User: The target is a DUF3016 domain-containing protein from the Telluria group: MNKLILQAAMALAFTAASGYACAGATVTYVNPDKMTDVPRFNSELESMEALFREHVDKLAAKLPAGQELKVEFLDIDLAGDVFPRVPVQDVRIMRGRADWPRIHLRYSVEQDGKVLRSGERRLADAAYLMGYNHYNNELYGHEKQMLDDWFRKDVLAAR

The starting design is an 83-residue minibinder: QSLYERLKALLRLLRSRGSRLANLKIIPFKNPNGVNLRIEISDDEEIDEDDIDEFVEKLRQFGFSDEDIQAFIEILRRIIRQQ

The predicted pose of the binder on its target:
Amino acid sequence: MNKLILQAAMALAFTAASGYACAGATVTYVNPDKMTDVPRFNSELESMEALFREHVDKLAAKLPAGQELKVEFLDIDLAGDVFPRVPVQDVRIMRGRADWPRIHLRYSVEQDGKVLRSGERRLADAAYLMGYNHYNNELYGHEKQMLDDWFRKDVLAAR
Amino acid sequence: QSLYERLKALLRLLRSRGSRLANLKIIPFKNPNGVNLRIEISDDEEIDEDDIDEFVEKLRQFGFSDEDIQAFIEILRRIIRQQ
């Protein structure tokens, strides 16, 4: 009785969380307030974290059923240079001159408690203003495109 | 009309009239706390104080506050200094 109830409760909680996010992803941020170039105000930083998590969840939905993606963001250097004098919201100037996005992340793809593949990557896109960008009209679109390229190359290419 | 919607309408007007400011690719983004801006600048595009005067005139026509106008002036002047 109690084991079945506990197992059902754990399954319901896990299923509800998975169903809401529609994602097999876990995203963590290591000392996000100390990253190289992220929003300065906590509310904007939390918004950035939510948007990055949402994007990783969308990518993880492309994994085969039963596979989970775990991503740990170790550092984020957003594209462009911020104007700190604008107190309402961030203004980012992008010239394509040593202002390209950089992300340091660690990841694993797991299934049934086993690590299928893992790695640590330092992503950068020095030509971020010149190439194709599917997310060019979205906030953090350059970072989203860079994560797509990483996901395709390192996560989906299971060889 | 929100700040985001007014800014989008203004930027659309600048593009339709061939303003030099449209070449800066000023892109507004809505977020929970207001509006973020991305300004993408090509190396072969430059602006000057006359461009700022044009932008200020349009900002006033679209009902932006003096505080918002000053913030935009500061942004554009910094771009000019970095040219």
């Amino acid at each position: 009785m109690n084991k079945l109830i506990l197992q059902a409760a754990m399954a319901l909680a896990f299923t509800a969380a998975s169903g809401y996010a529609c994602a097999g992803a876990t995203v963590t941020y290591v000392n996000p307030d100390k990253m190289t170039d992220v929003p300065r105000f906590n509310s904007e930083l939390e918004s950035m974290e939510a948007l990055f998590r949402e994007h990783v969840d969308k990518l993880a939905a492309k994994l085969p059923a039963g596979q989970e993606l775990k991503v740990e963001f170790l550092d984020i250097d957003l594209a462009g240079d911020v104007f700190p004098r604008v107190p309402v919201q961030d203004v980012r100037i992008m010239r394509g001159r040593a202002d390209w996005p950089r992300i340091h992340l660690r990841y694993s793809v797991e299934q049934d408690g086993k690590v299928l593949r893992s790695g640590e990557r330092r992503l950068a896109d020095a030509a971020y203003l010149m190439g194709y960008n599917h997310y060019n009209n979205e906030l953090y679109g350059h970072e989203k495109q860079m994560l797509d390229d990483w996901f395709r190359k390192d996560v989906l290419a299971a060889r | 009309q929100s700040l985001y919607e007014r800014l989008k309408a203004l930027l659309r007007l600048l593009r339709s009239r061939g303003s030099r400011l449209a070449n800066l690719k000023i892109i507004p983004f809505k977020n929970p706390n207001g509006v973020n801006l991305r300004i993408e600048i090509s190396d072969d595009e430059e602006i000057d104080e006359d461009d700022i005067d044009e932008f200020v005139e349009k900002l006033r026509q679209f009902g932006f506050s003096d505080e918002d106008i000053q913030a935009f002036i500061e942004i554009l002047r910094r771009i000019i200094r970095q040219q």

How does it sit?

Reply: The binder's second strand pairs with the target's backbone from Asp90 to Met94. Its fourth helix lies against the target's Phe83, Val86, Val91 and Ile93, while its first strand reaches the target's loop around Leu139. Every structure and binding effect here is computed, not measured.

User: The first step is F29V+E74K+R78E. Binder Phe29 rests on target Asn137, Glu138 and Leu139, Glu74 forms a salt bridge with Arg85, and Arg78 leans on Phe83. Quick sanity check: gain, loss, or wash?

Reply: A predicted loss. Val29 keeps only target Leu139, Lys74 gives up the salt bridge, and Glu78 stays on Phe83. Reduced loop coverage and lost charge pairing may both contribute.

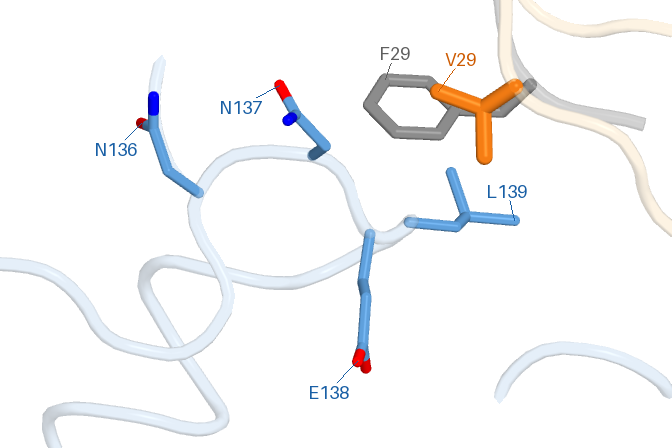
F29V beside target Asn137, Glu138 and Leu139, with the old side chain gray, the new one orange and target residues blue. In every panel, a dashed line is a polar contact in that particular model; the text follows the consensus of the predictions, so the two can differ.

User: Binder Leu24 has no lasting partner, and Asn36 touches target Leu139. Does L24I+N36R improve binding?

Reply: No, predicted binding is worse. Arg36 adds a salt bridge to target Asp90 and a hydrogen bond to Tyr140, while binder Asn33 loses its bond to target Ser43. The contacts don't clearly explain the drop.

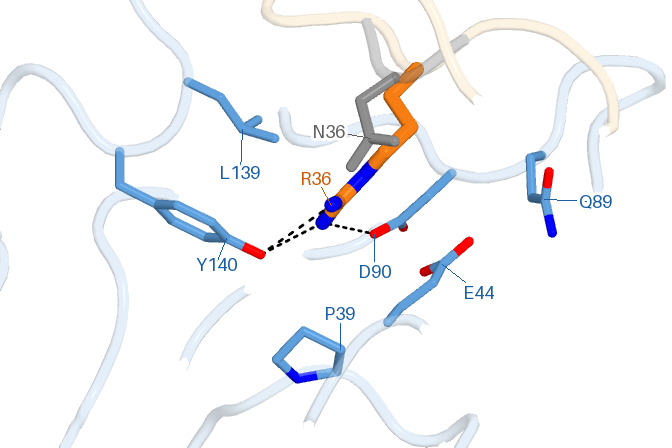
N36R near target Asp90, Leu139 and Tyr140.

User: Binder Leu37 and Ile39 pair with the target's backbone and flank its Val91. Claim: L37W+I39V binds better than the incumbent. Agree or disagree?

Reply: Disagree; it is predicted to bind far worse, with no reliable placement. A bulky tryptophan and a shorter valine may spoil the fit between the strands.

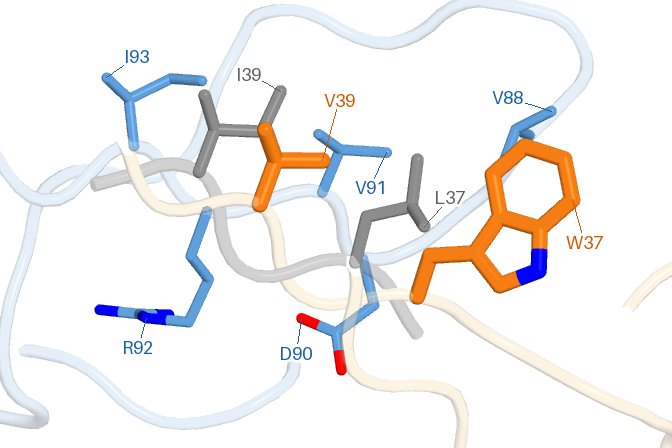
L37W+I39V beside target Asp90 to Ile93.

User: Next is I39L+E74N, at the binder's contacts with target Val91 and Arg85. Statement: this would impair recognition. True?

Reply: True, predicted recognition is impaired. Leu39 keeps the backbone pairing but shifts from target Val91 to Ile93, and Asn74 lets go of Arg85. Either the altered branching or the missing charge could matter.

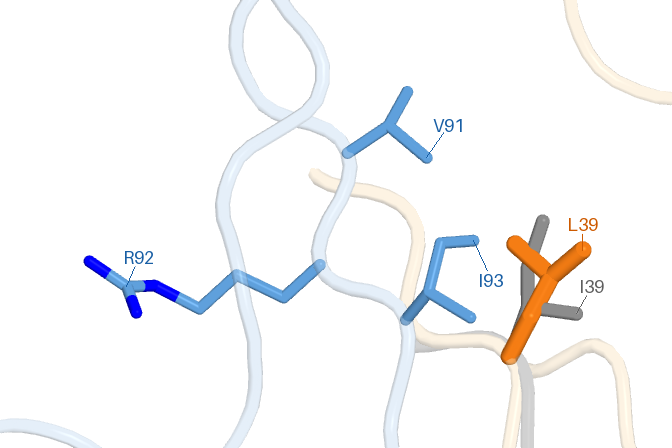
I39L beside target Val91, Arg92 and Ile93.

User: Binder Arg38 touches target Met94, His142 and Asn136, Ile41 pairs with Met94's backbone, and Asp43 bridges to Arg97. Tell me if R38K+I41P+D43N compromises binding.

Reply: Yes, severely in the prediction, which finds no dependable arrangement. Proline is the likeliest suspect, since it lacks the backbone NH used in strand pairing.

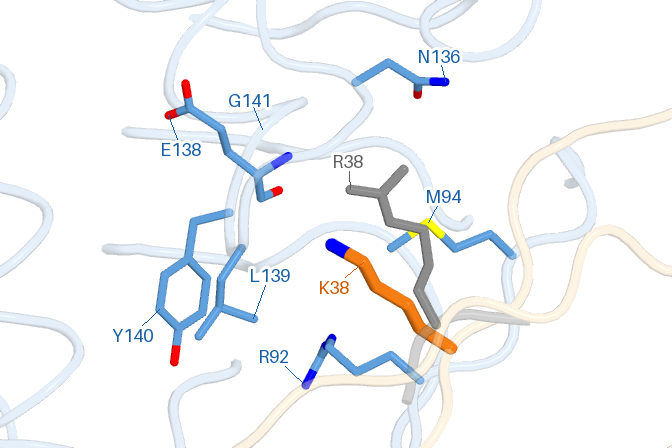
R38K near target Arg92, Met94 and Asn136, with the variant laid onto the earlier design's pose.

User: Back to binder Leu37 and Ile39, around target Val91. State how L37Y+I39A alters the interaction.

Reply: The modelled interaction is greatly diminished, and the binder's position is uncertain. Again an aromatic at 37 comes with a smaller residue at 39, suggesting that this patch needs closely fitting aliphatic side chains.

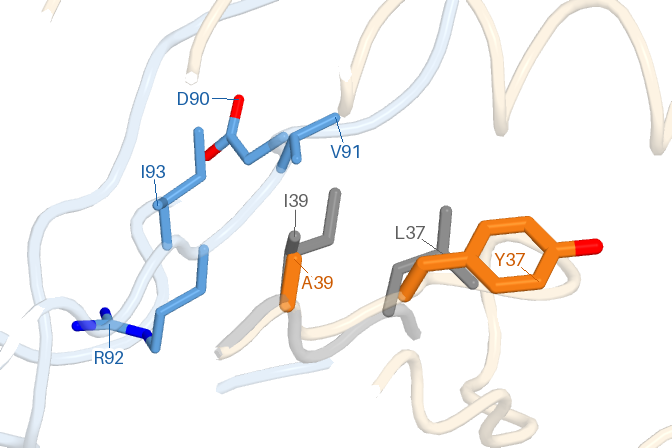
L37Y+I39A beside target Asp90 to Ile93.

User: Binder Pro32 only grazes target Ser47, as Val35 does Gln89. P32L+V35H: gain, loss, or wash?

Reply: A large predicted loss, with no trustworthy complex. Such light contacts don't explain it, though proline may shape the loop leading into the paired strand.

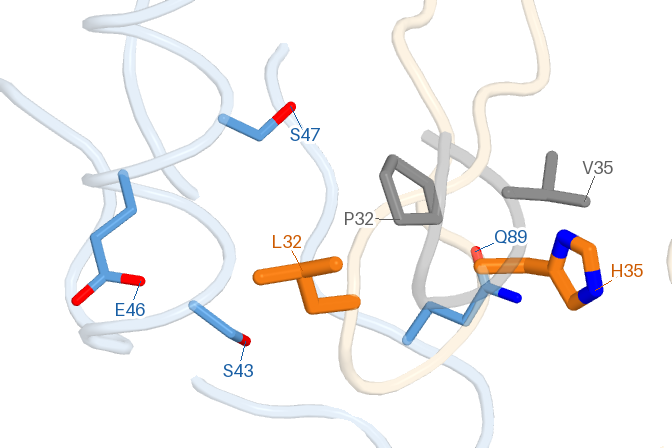
P32L+V35H near target Ser43, Ser47 and Gln89.

User: Binder Leu11, Leu13 and Lys58 sit in helices without persistent target contact. Does L11I+L13F+K58L improve binding?

Reply: No, it's predicted to be roughly neutral, so the incumbent stays. The new residues remain off the interface. Binder Glu74 loses its salt bridge while small contacts appear elsewhere, so that bridge may be dispensable.

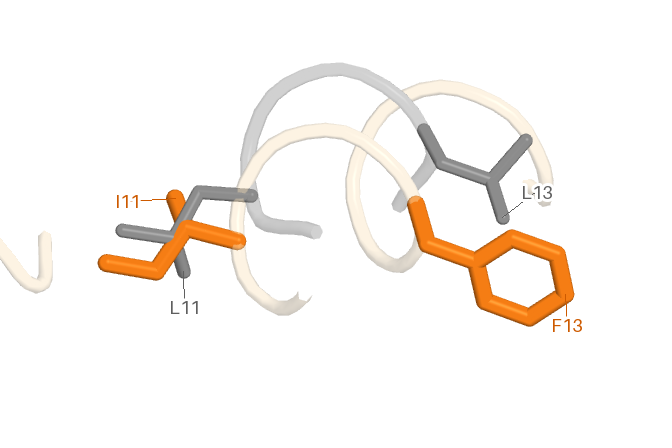
L11I+L13F, with no target residue close enough to draw.

User: Binder Phe29 covers target Asn137 to Leu139, and Gln83 brushes Arg95. Claim: F29V+Q83Y is the better binder. Agree?

Reply: Disagree; predicted binding is far worse, and no placement is convincing. Both variants with Val29 fall behind, hinting that this target loop prefers a broad ring, though neither isolates the swap.

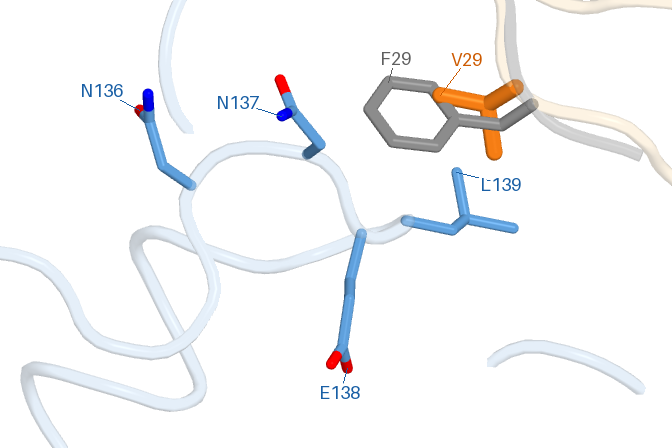
F29V beside target Asn136 to Leu139.

User: Binder Arg38 contacts target Met94, His142 and Asn136, and Arg78 lies on Phe83. Statement: R38D+R78Y would impair recognition. True?

Reply: Not true; predicted recognition improves, and this becomes the incumbent. Asp38 keeps only target Met94, while Tyr78 covers Ile93 as well as Phe83. An aromatic ring plausibly suits that hydrophobic patch, but the swaps share the credit.

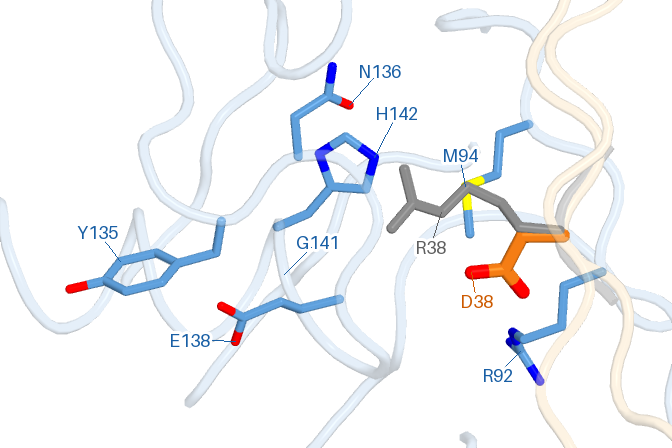
R38D near target Arg92, Met94, Asn136 and His142.

User: Binder Val35 now touches target Val88 and pairs with Gln89's backbone, while Asn36 skims Glu44, Gln89 and Asp90. Tell me if V35I+N36H compromises binding.

Reply: It doesn't; it strengthens predicted binding, and both swaps are kept. Ile35 gives up valine's contacts, but His36 settles against target Asp90, Arg92 and Leu139. A compact polar ring may suit this mix of charged and hydrophobic neighbors.

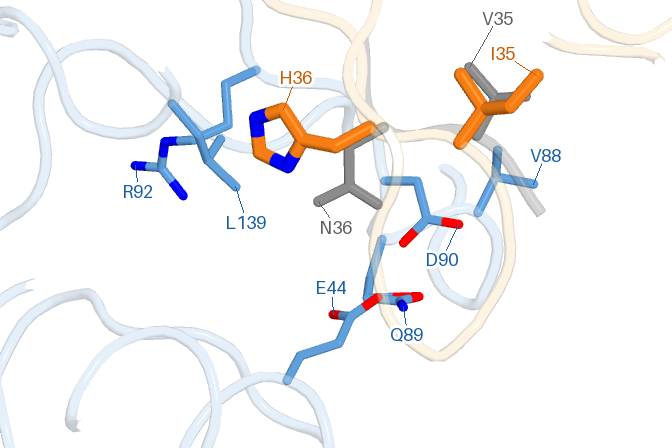
V35I+N36H near target Val88, Asp90, Arg92 and Leu139.

User: Binder Ile27 just reaches target Asn136, Ala71 has no stable partner, and Gln82 rests on Arg95. State how I27K+A71Y+Q82N alters the interaction.

Reply: The computed interaction is enhanced, giving a new incumbent. Lys27 hydrogen-bonds to target Asn136, including its backbone, which isoleucine's side chain cannot do. That may be the benefit, as Tyr71 only brushes Val86 and Asn82 is loosely placed near Arg95 and Arg97.

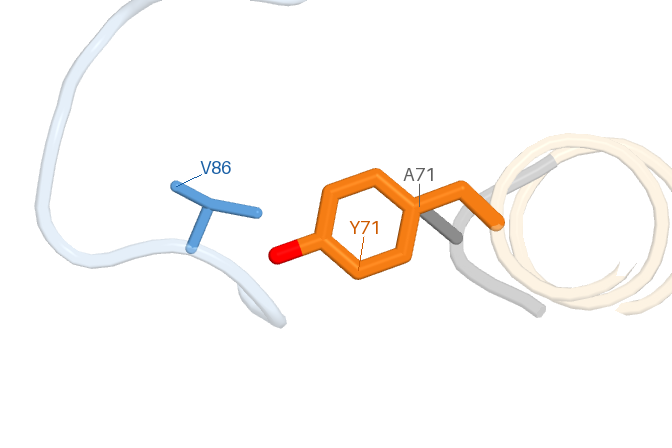
A71Y beside target Val86.

User: Binder Ile35 grazes target Asp90, Asp38 touches Met94, and Glu74 bridges to Arg85. I35V+D38S+E74V: gain, loss, or wash?

Reply: A large predicted loss. Val35 regains its earlier contacts, but Ser38 hardly reaches target Met94, and Val74 trades the salt bridge for Phe83. Binder Pro32 also leaves the target's helix, so the damage may be spread out.

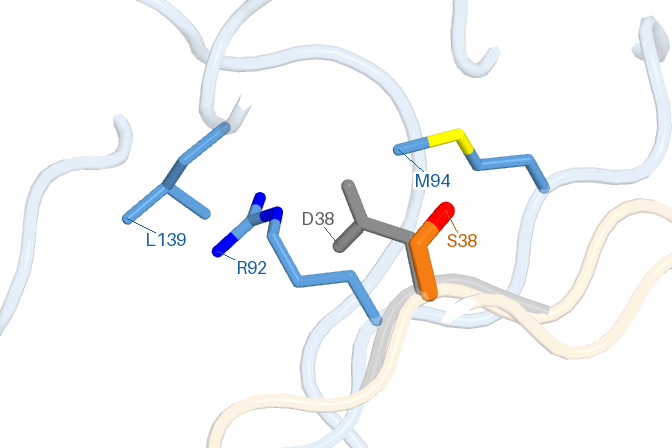
D38S near target Arg92, Met94 and Leu139.

User: Binder Asn31 hydrogen-bonds to target Glu44, and Asp38 sits on Met94. Does N31M+D38R improve binding?

Reply: No, the prediction is about level, and the incumbent stays. Met31 lies against target Glu44 and Leu139. Arg38 touches Arg92, Met94 and Leu139, and the extra packing may offset its repulsion from Arg92. Position 38 apparently need not be acidic.

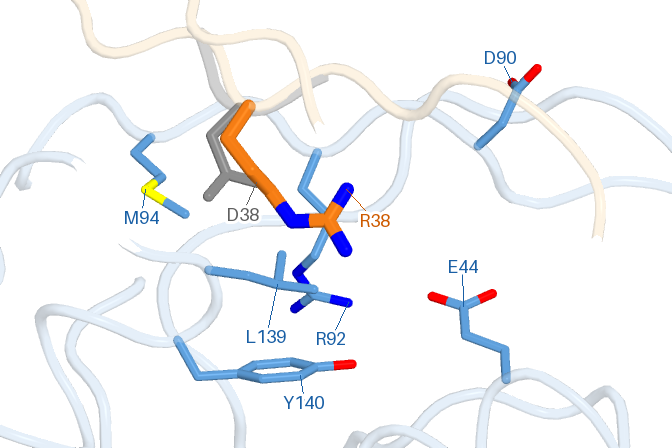
D38R near target Arg92, Met94 and Leu139.

User: Binder Pro32 nestles against target Ser43 and Ser47. Glu40 touches Met94 and Leu129 and hydrogen-bonds to His142. Claim: P32Y+E40K beats the incumbent. Agree?

Reply: Disagree; it is predicted to bind worse. Lys40 keeps those partners and adds target Asn136, while Tyr32 makes only glancing contact with Ser47. Losing proline's fit is a plausible cause, though the charge reversal could also matter.

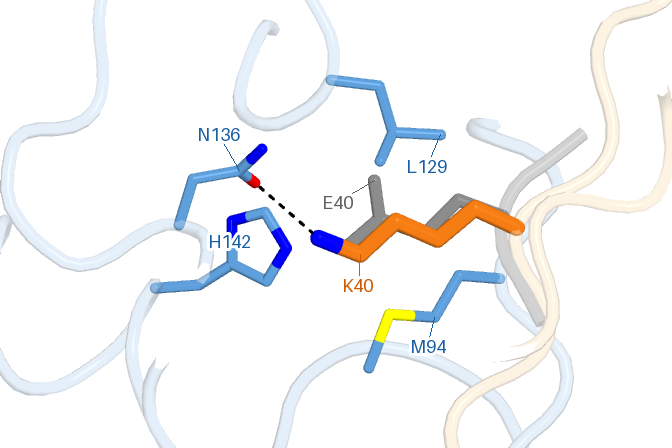
E40K near target Met94, Leu129, Asn136 and His142.

User: Binder Pro32 meets the target's helix, Leu37 its Val91, and Glu74 its Arg85. Statement: P32Y+L37R+E74Y would impair recognition. True?

Reply: True, predicted recognition is badly impaired, with no credible docked structure. Arg37 would put a long, charged side chain against hydrophobic target Val91, which may compound the loss of proline.

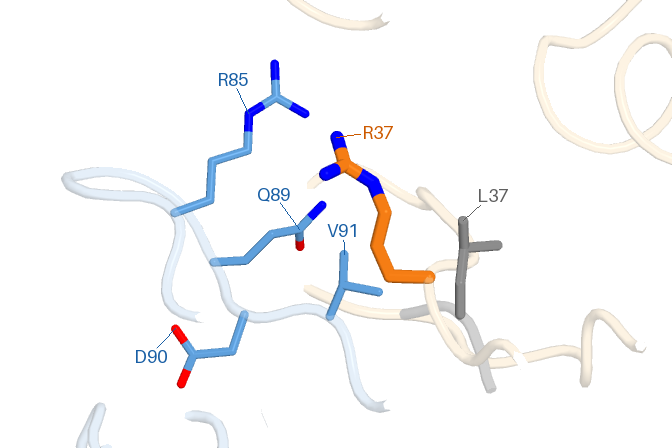
L37R near target Arg85, Asp90 and Val91.

User: Binder Lys27 bonds to target Asn136, His36 touches Asp90, Arg92 and Leu139, and Tyr78 covers Phe83, Pro84 and Ile93. Tell me if K27T+H36D+Y78V compromises binding.

Reply: Yes, predicted binding falls sharply. Thr27 touches target Asn137 instead, Asp36 sits near the like-charged Glu44, and Val78 keeps only Phe83. Repulsion and reduced hydrophobic coverage probably both contribute.

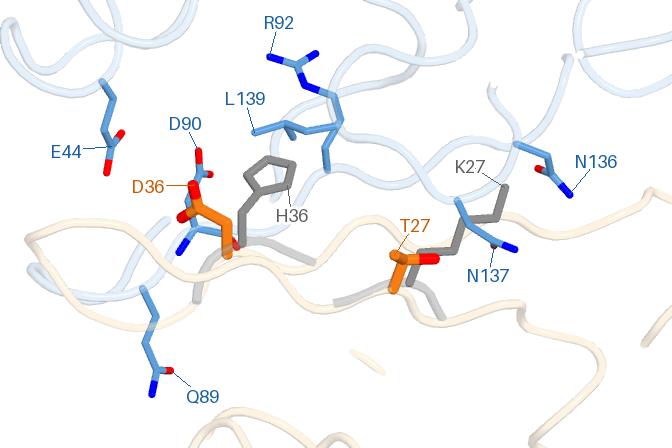
K27T+H36D near target Glu44, Asp90, Asn136 and Asn137.

User: Which design is best overall, and what does this target want?

Reply: The best carries I27K+V35I+N36H+R38D+A71Y+R78Y+Q82N. It is predicted to bind far better than the start, with a confidently modelled interface.

Its sequence is: QSLYERLKALLRLLRSRGSRLANLKIKPFKNPNGIHLDIEISDDEEIDEDDIDEFVEKLRQFGFSDEDIQYFIEILRYIIRNQ

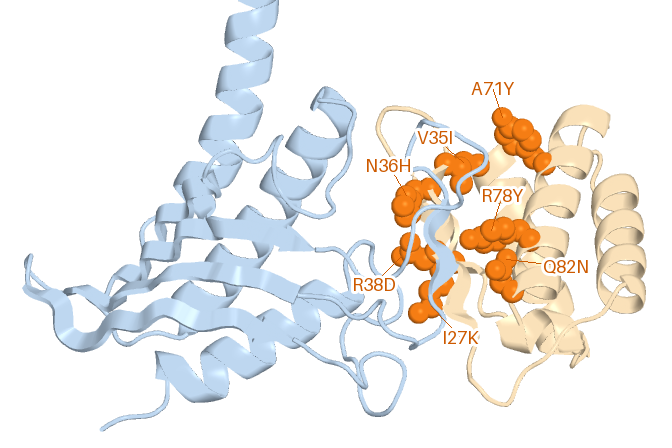
The whole final complex, with the target pale blue, the binder pale orange and side chains that differ from the start as orange spheres.

The predictions favor a binder strand that pairs with target Asp90, Arg92 and Met94 through Leu37, Ile39 and Ile41, with aliphatic side chains fitted around target Val91. Beside it, they favor Tyr78, together with Ile75 and Ile79, over the target's Phe83 and Ile93 patch.

Around that core, they favor a broad ring at binder position 29 and a hydrogen-bond donor at 27 for the target's Asn136 to Leu139 loop, histidine at 36, and proline at 32 against the target's helix. Glutamates at 40 and 74 are worth keeping, though the salt bridge from 74 looks less essential, and 38 can accommodate either charge.

They disfavor aromatic or charged residues at binder position 37, smaller ones at 39, proline within the paired strand, and an acid at 36 near target Glu44. Every swap comes with others, so these preferences for individual positions remain inferences.